Client: The target is a LytR/AlgR family response regulator transcription factor from Bacteroidota.

Its sequence is: MYADKTIYRTNVNDLLYLKAEVDYVKIVTNEKNLLILDSLSNWEKQLATYNFLRVHRSYLINLQKIEKVIGNEVFIGDATIPLGKNYKAPFLKAIKGPFIH

The starting design, a 90-residue minibinder, is: MSLKEEIKAVIRFARRLIRYIEKNIGNSKILKRFDRYARTLLRRAKVAEKFVANTDVSPEQRRKIRRQARESMQDLKILKRQAEAEVASQ

Predicted structure:
Amino acid sequence: MYADKTIYRTNVNDLLYLKAEVDYVKIVTNEKNLLILDSLSNWEKQLATYNFLRVHRSYLINLQKIEKVIGNEVFIGDATIPLGKNYKAPFLKAIKGPFIH
Amino acid sequence: MSLKEEIKAVIRFARRLIRYIEKNIGNSKILKRFDRYARTLLRRAKVAEKFVANTDVSPEQRRKIRRQARESMQDLKILKRQAEAEVASQ
Repeated sequence: MYADKTIYRTNVNDLLYLKAEVDYVKIVTNEKNLLILDSLSNWEKQLATYNFLRVHRSYLINLQKIEKVIGNEVFIGDATIPLGKNYKAPFLKAIKGPFIH
Repeated sequence: MSLKEEIKAVIRFARRLIRYIEKNIGNSKILKRFDRYARTLLRRAKVAEKFVANTDVSPEQRRKIRRQARESMQDLKILKRQAEAEVASQ
């Protein structure tokens, strides 16, 4: 039985984005938010295989949850997430096609 | 509830939480981290309060500030639960 992997994959699909806040990573989901004392870089590594991308020094987003991109802002749910200058080129490469209007 | 009242609620909650944390802080590195975030949220709310008091905010600005205030309140409530659990574990 691989119930742990099933739980793991279900939890990842619930994640909208992660935000660094001082010493915390704020994990935003459809249902509730979690605050964990951790680094965003650590989570970036853990989520490397799950269609997450760093778009700002403080934001790691689920590419499957992007609703639209306007200028330097990424929209996920009710959130408007800034696209950092150093993150723009990798972001545009990652989302080629239907997400740009 | 008005935007002013929402921001003031954040400020009052943050100040009460900071007082609680600092009464129990001792040499706790974990409580010091909670204090730092609570103080950041307080400062953020005070900046918003001053901006709203001195500016005719647009509907778009009002929506953004209200969202920030509500997110701050959510974070403060989580932080309060974490601080209470940490104090109980000492």

Where does it sit?

Consultant: Its second and third helices lie against target strands and loops, where Val22, Tyr24, Leu35 and Leu37 offer hydrophobic surface among charged residues such as Glu21, Asp23, Lys26 and Asp78. Every structure and binding outcome here is predicted from a modeled interface, not measured.

Client: What does changing the binder's arginine 33 to histidine do? This helix 2 residue rests against the target's Asp23 and Leu37.

Consultant: The variant badly underperforms in silico against the template, meaning the best design so far. No reliable binding arrangement emerges. Arginine's reach and positive charge probably suit acidic Asp23.

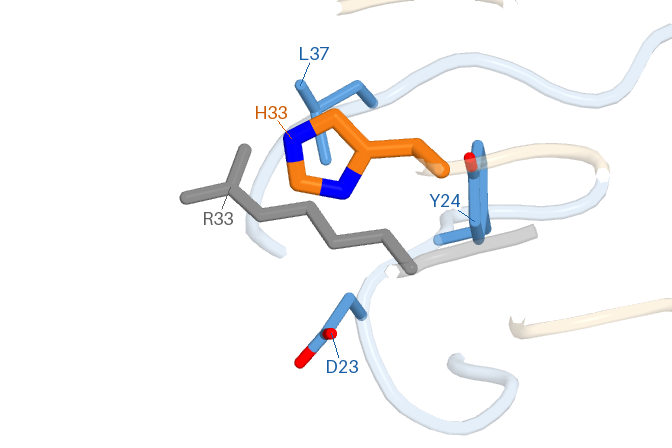
Arginine 33 to histidine, with the old side chain gray, the new one orange, and target Asp23, Tyr24 and Leu37 blue. In every panel, a dashed line is a polar contact in that particular model; the text follows the consensus of the predictions, so the two can differ.

Client: And glutamate 71 to proline, in helix 3? The glutamate only grazes target Tyr17 and Lys26.

Consultant: The predicted effect is strongly negative, and the binder's placement becomes uncertain. With so little contact to lose, the likely cause is proline disrupting the helix.

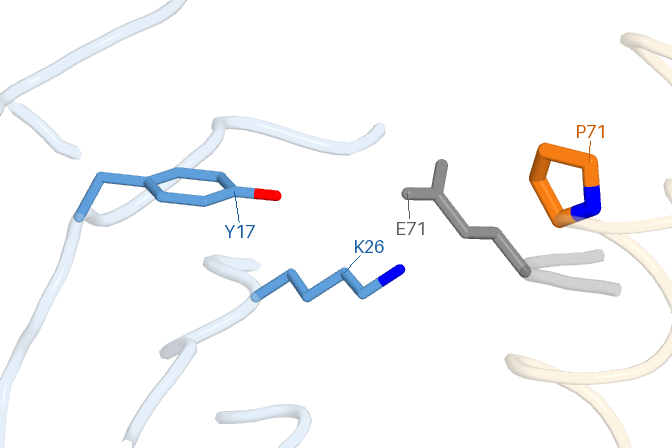
Glutamate 71 to proline, near target Tyr17 and Lys26.

Client: What about aspartate 75 to phenylalanine? In helix 3, Asp75 forms a salt bridge with target Lys26, touches Leu35 and lies near the like-charged Glu21.

Consultant: That is expected to hurt greatly, with no dependable complex modeled. The ring cannot form the salt bridge and may be too bulky.

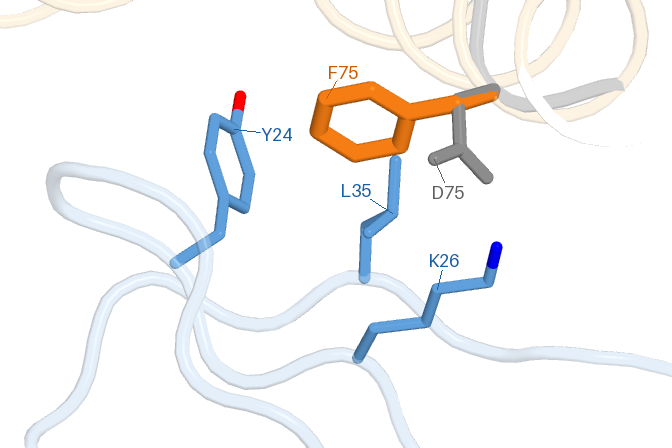
Aspartate 75 to phenylalanine, overlaid on the template's pose, with target Tyr24, Lys26 and Leu35.

Client: In helix 2, Arg36 touches target Val22 and pairs with Asp23. How does arginine 36 to lysine fare?

Consultant: The predicted effect is neutral, so the template stays. Lysine keeps both contacts, and the binder's Arg33 gains a salt bridge to Asp23. Either positive side chain seems adequate.

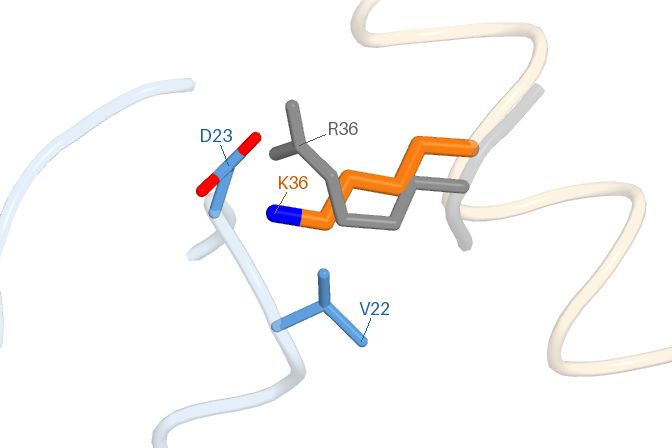
Arginine 36 to lysine, beside target Val22 and Asp23.

Client: Suppose we change aspartate 75 to glutamate, at the salt bridge with target Lys26?

Consultant: It underperforms by a wide margin in silico, and the binder cannot be placed with confidence. The charge is unchanged, so side-chain length probably matters.

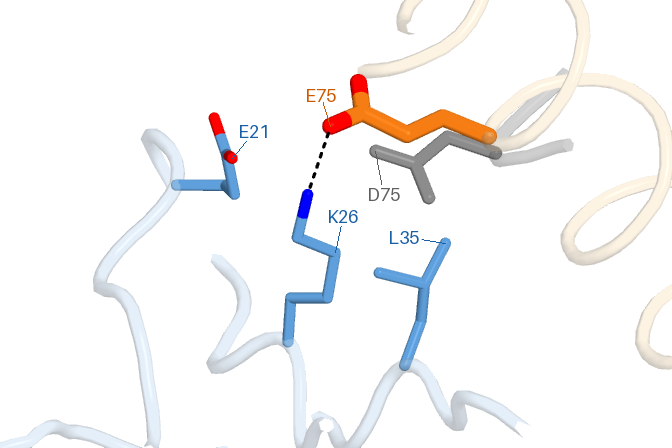
Aspartate 75 to glutamate, with target Glu21, Lys26 and Leu35.

Client: What of arginine 67 to phenylalanine? This helix 3 arginine leans on target Asp78 and hydrogen-bonds to its backbone.

Consultant: This variant outperforms in silico and becomes the template. Phe67 lies against target Asp78 and Ala79. The binder's Arg63 now hydrogen-bonds to the Asp78 backbone and Thr80, and its Lys64 forms a salt bridge with Glu73. Meanwhile, binder Phe34 loses target Leu37, and binder Asp75 loses Leu35. The ring may settle the helix where its neighbors can reach new partners.

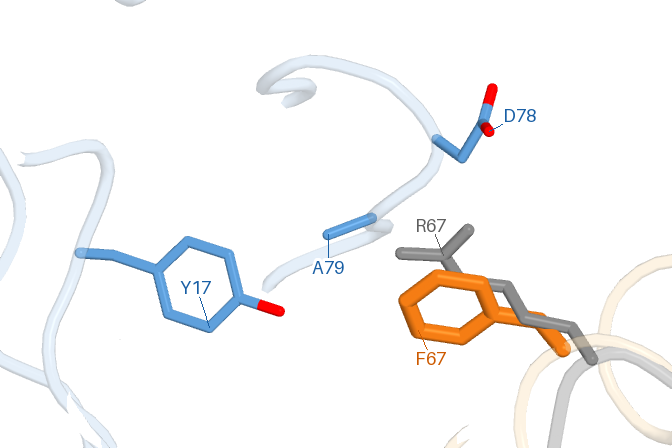
Arginine 67 to phenylalanine, with target Tyr17, Asp78 and Ala79.

Client: And valine 57 to leucine, in a binder loop without lasting target contact?

Consultant: The prediction is essentially unchanged, and the substitution is not kept. Leucine also fails to engage the target, which probably explains it.

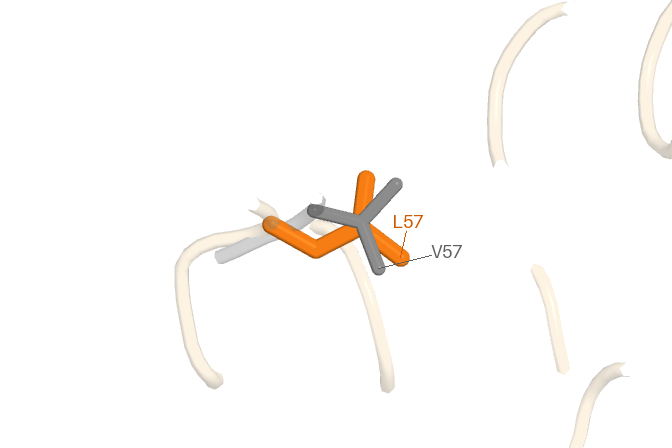
Valine 57 to leucine, with no target residue close enough to draw.

Client: How about phenylalanine 67 to histidine, where the ring meets target Asp78 and Ala79?

Consultant: The predicted effect is negative. Histidine touches the same residues, but binder Glu71 loses a salt bridge it makes with target Lys19 in this template. A larger, less polar ring may fit better.

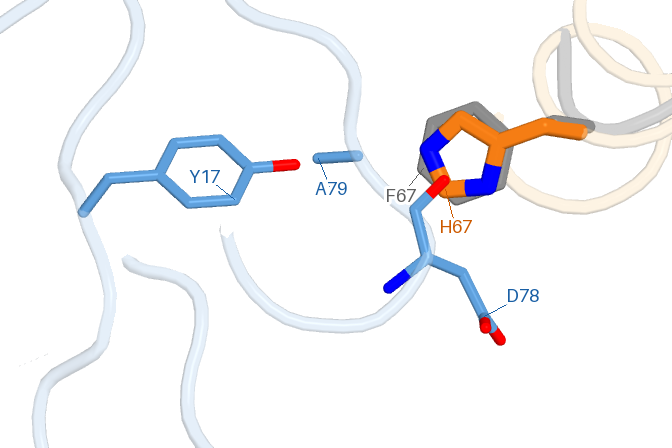
Phenylalanine 67 to histidine, with target Tyr17, Asp78 and Ala79.

Client: What does arginine 33 to histidine do on this template? Arg33 still contacts target Asp23 and Leu37.

Consultant: It is expected to hurt. Histidine keeps both contacts and hydrogen-bonds to Asp23, and binder Ile78 reaches target Asn33. However, binder Leu79 and Gln82 lose their packing and hydrogen bond, respectively, with target Tyr24, which may outweigh the gains.

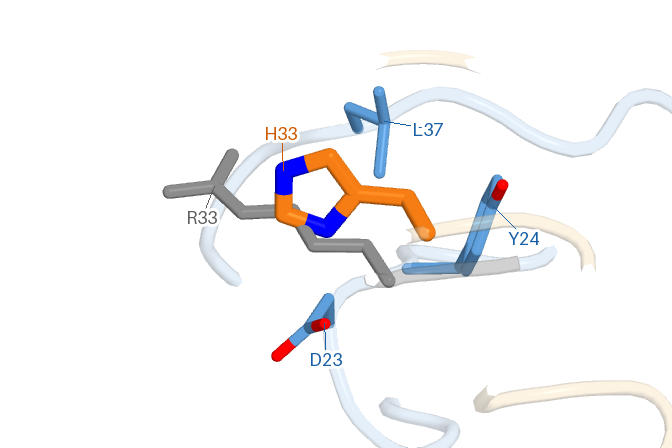
Arginine 33 to histidine, with target Asp23, Tyr24 and Leu37.

Client: And arginine 33 to tyrosine, against that same Asp23 and Leu37?

Consultant: In silico, it underperforms severely. Tyrosine touches both, and the same Asn33 gain and Tyr24 losses appear. Binder Arg63 also loses its hydrogen bond to target Asp78. A rigid ring here may shift the binder enough to disturb distant contacts.

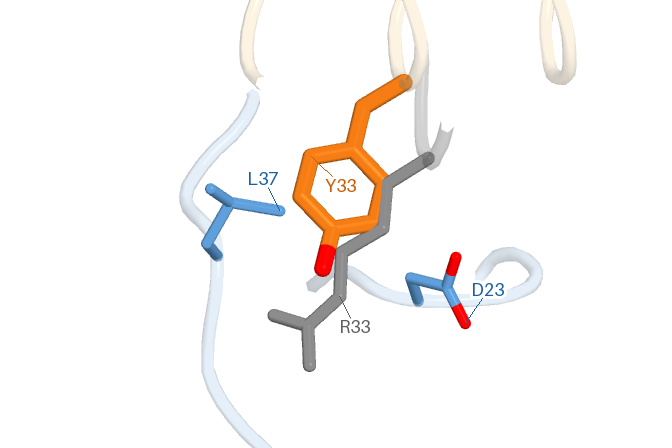
Arginine 33 to tyrosine, beside target Asp23 and Leu37.

Client: In helix 2, Tyr37 nestles among target Glu21, Val22, Tyr24 and Leu35. What happens with tyrosine 37 to histidine?

Consultant: A large negative effect is predicted, with no convincing docked arrangement. The smaller, more polar ring probably cannot cover this largely hydrophobic patch.

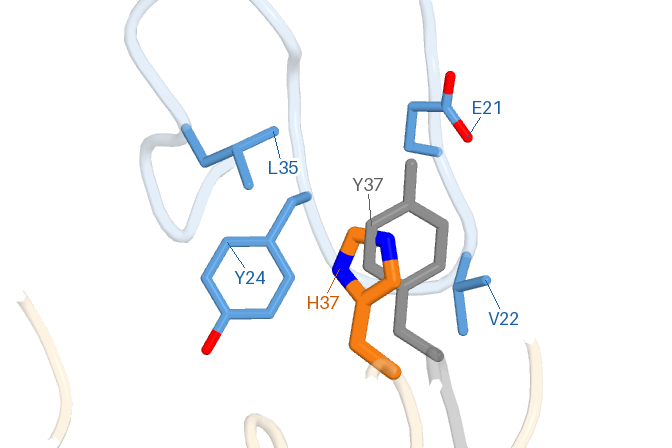
Tyrosine 37 to histidine, among target Glu21, Val22, Tyr24 and Leu35.

Client: What about phenylalanine 34 to alanine, also in helix 2? The ring currently presses on target Tyr24.

Consultant: That is expected to help greatly, and it joins Phe67 in the template. The Ala34 backbone hydrogen-bonds to Tyr24, and binder Asp75 regains target Leu35, though binder Gln82 loses its hydrogen bond to Tyr24. Removing bulk plausibly lets the helix sit closer: a side chain can touch the target and still be in the way.

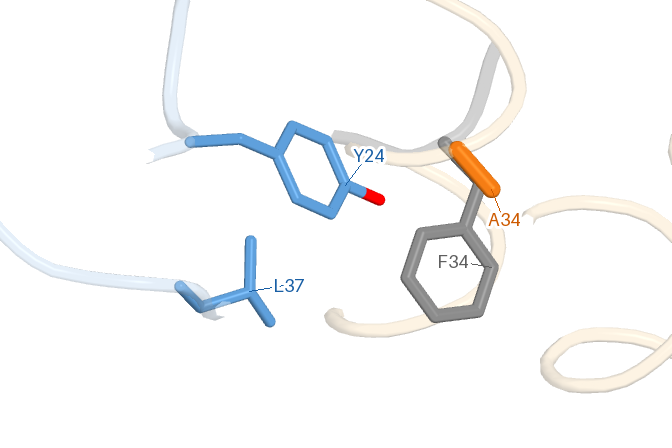
Phenylalanine 34 to alanine, with target Tyr24 and Leu37.

Client: How does arginine 44 to glutamate fare? This helix 2 arginine pairs with target Glu21 but sits near positive Lys19.

Consultant: It comes out about level in silico, so Arg44 stays. Glutamate makes no persistent contact. Losing an attraction and a repulsion together may cancel out.

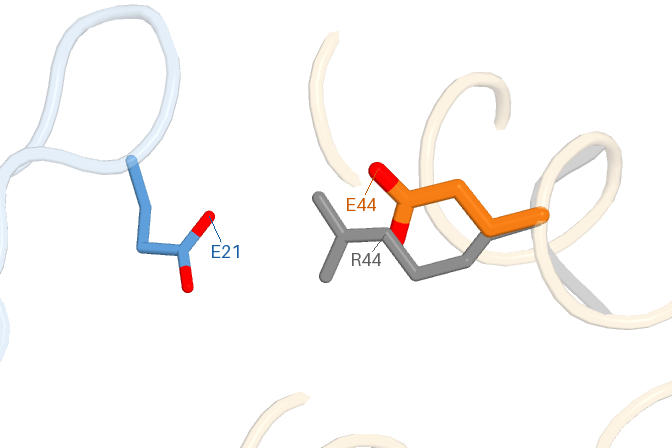
Arginine 44 to glutamate, near target Glu21.

Client: The binder's Glu71 now forms a salt bridge with target Lys26. What of glutamate 71 to leucine?

Consultant: The variant underperforms in silico. Leucine merely brushes Lys26, suggesting that the lysine needs a polar partner.

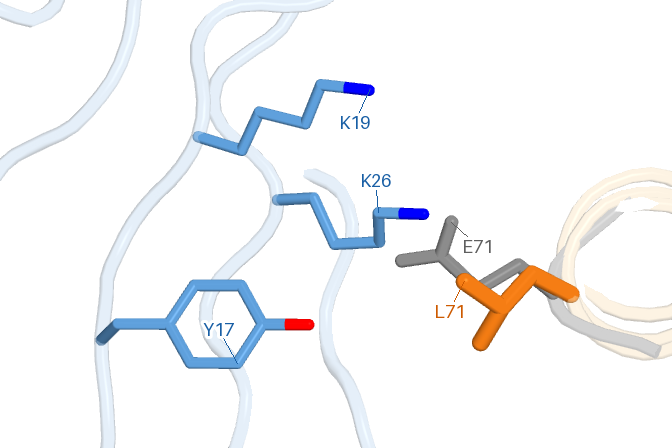
Glutamate 71 to leucine, with target Tyr17, Lys19 and Lys26.

Client: And glutamate 71 to histidine, at that same bridge?

Consultant: No real change is predicted, and Glu71 stays. Histidine hydrogen-bonds to target Lys26, apparently a fair replacement for the charge pair.

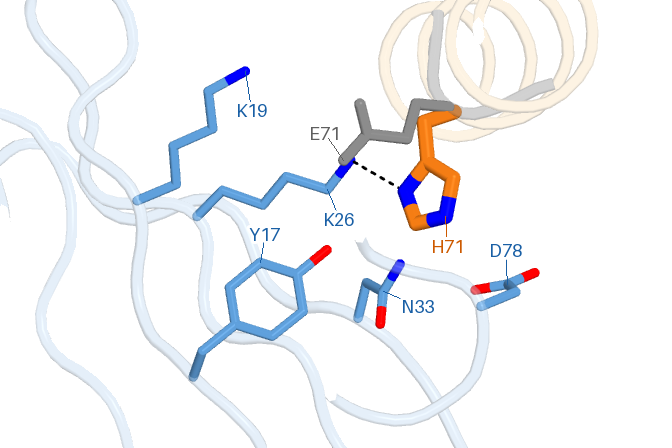
Glutamate 71 to histidine, with target Tyr17, Lys19, Lys26, Asn33 and Asp78.

Client: What does aspartate 75 to glutamate do on this template, where the aspartate contacts target Lys26 and Leu35?

Consultant: Its predicted effect is negative. Glutamate keeps the Lys26 salt bridge and remains near target Glu21, but loses Leu35. The shorter acid seems to fit both partners better.

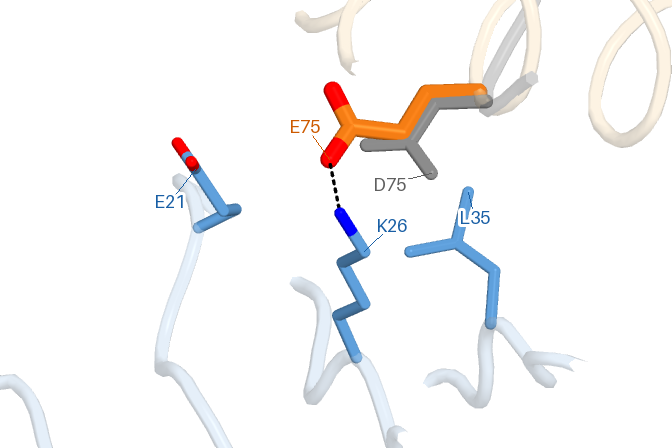
Aspartate 75 to glutamate, beside target Glu21, Lys26 and Leu35.

Client: Suppose we change tyrosine 37 to glutamate, amid target Glu21, Val22, Tyr24 and Leu35?

Consultant: It is expected to hurt severely, leaving no trustworthy model of the complex. Losing the ring while placing negative charge near Glu21 is the likely problem.

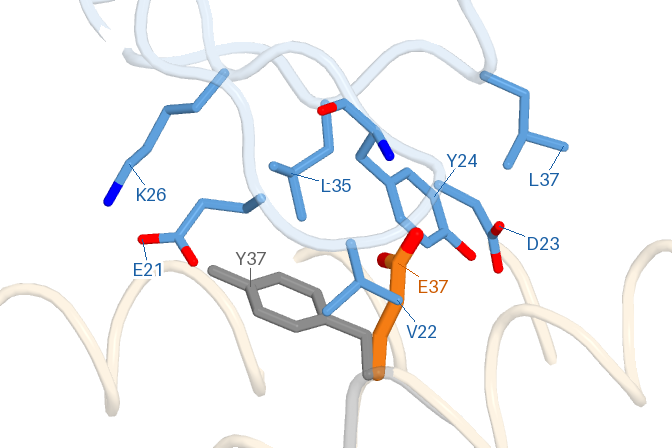
Tyrosine 37 to glutamate, overlaid on the template's pose, with target residues including Glu21, Val22, Tyr24 and Leu35.

Client: How about leucine 79 to tyrosine? This helix 3 leucine sits against target Tyr24 and Leu35.

Consultant: It underperforms heavily in silico, and no clear binding position emerges. Tyrosine may be too large for the space leucine fills.

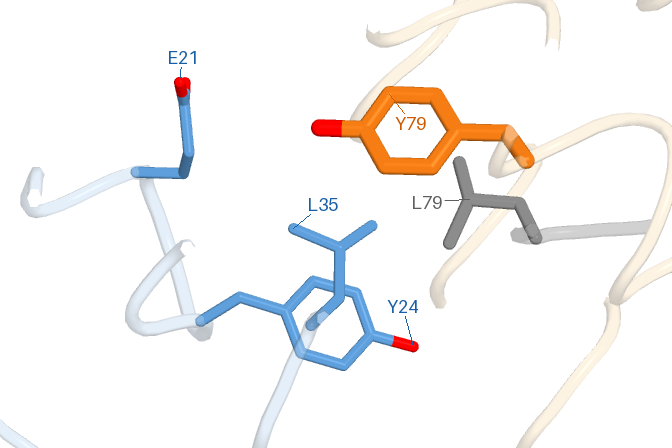
Leucine 79 to tyrosine, with target Glu21, Tyr24 and Leu35.

Client: Which design is best overall?

Consultant: The one combining arginine 67 to phenylalanine with phenylalanine 34 to alanine. It far outperforms the start in silico, with a confidently predicted interface.

Its sequence is: MSLKEEIKAVIRFARRLIRYIEKNIGNSKILKRADRYARTLLRRAKVAEKFVANTDVSPEQRRKIRFQARESMQDLKILKRQAEAEVASQ

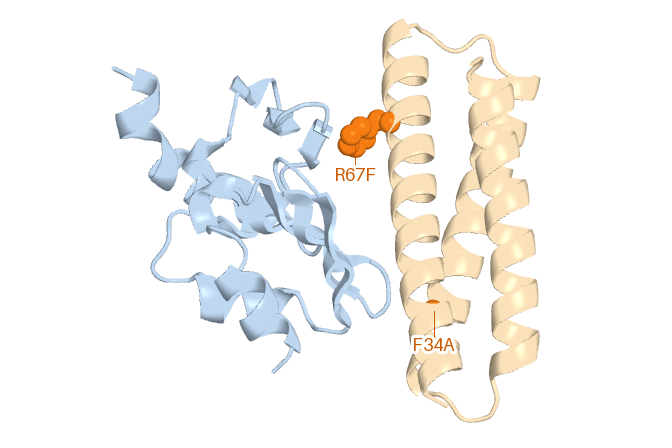
The whole final complex, with the target pale blue, the binder pale orange and side chains that differ from the start as orange spheres.

Client: So what does this target want from a binder?

Consultant: On helix 2, the predictions favor Tyr37 over the target's hydrophobic patch, a small alanine at 34 beside target Tyr24, and positive side chains facing target Asp23: arginine at 33, and arginine or lysine at 36. On helix 3, they favor Phe67 against target Asp78 and Ala79, and Leu79 against Tyr24 and Leu35. The target's Lys26 is best served by the short Asp75 and a polar partner at 71.

Binder positions 44 and 57 tolerate the substitutions tried. The predictions argue against rings at 33, histidine or glutamate at 37, histidine at 67, proline or leucine at 71, and extra bulk at 34, 75 or 79.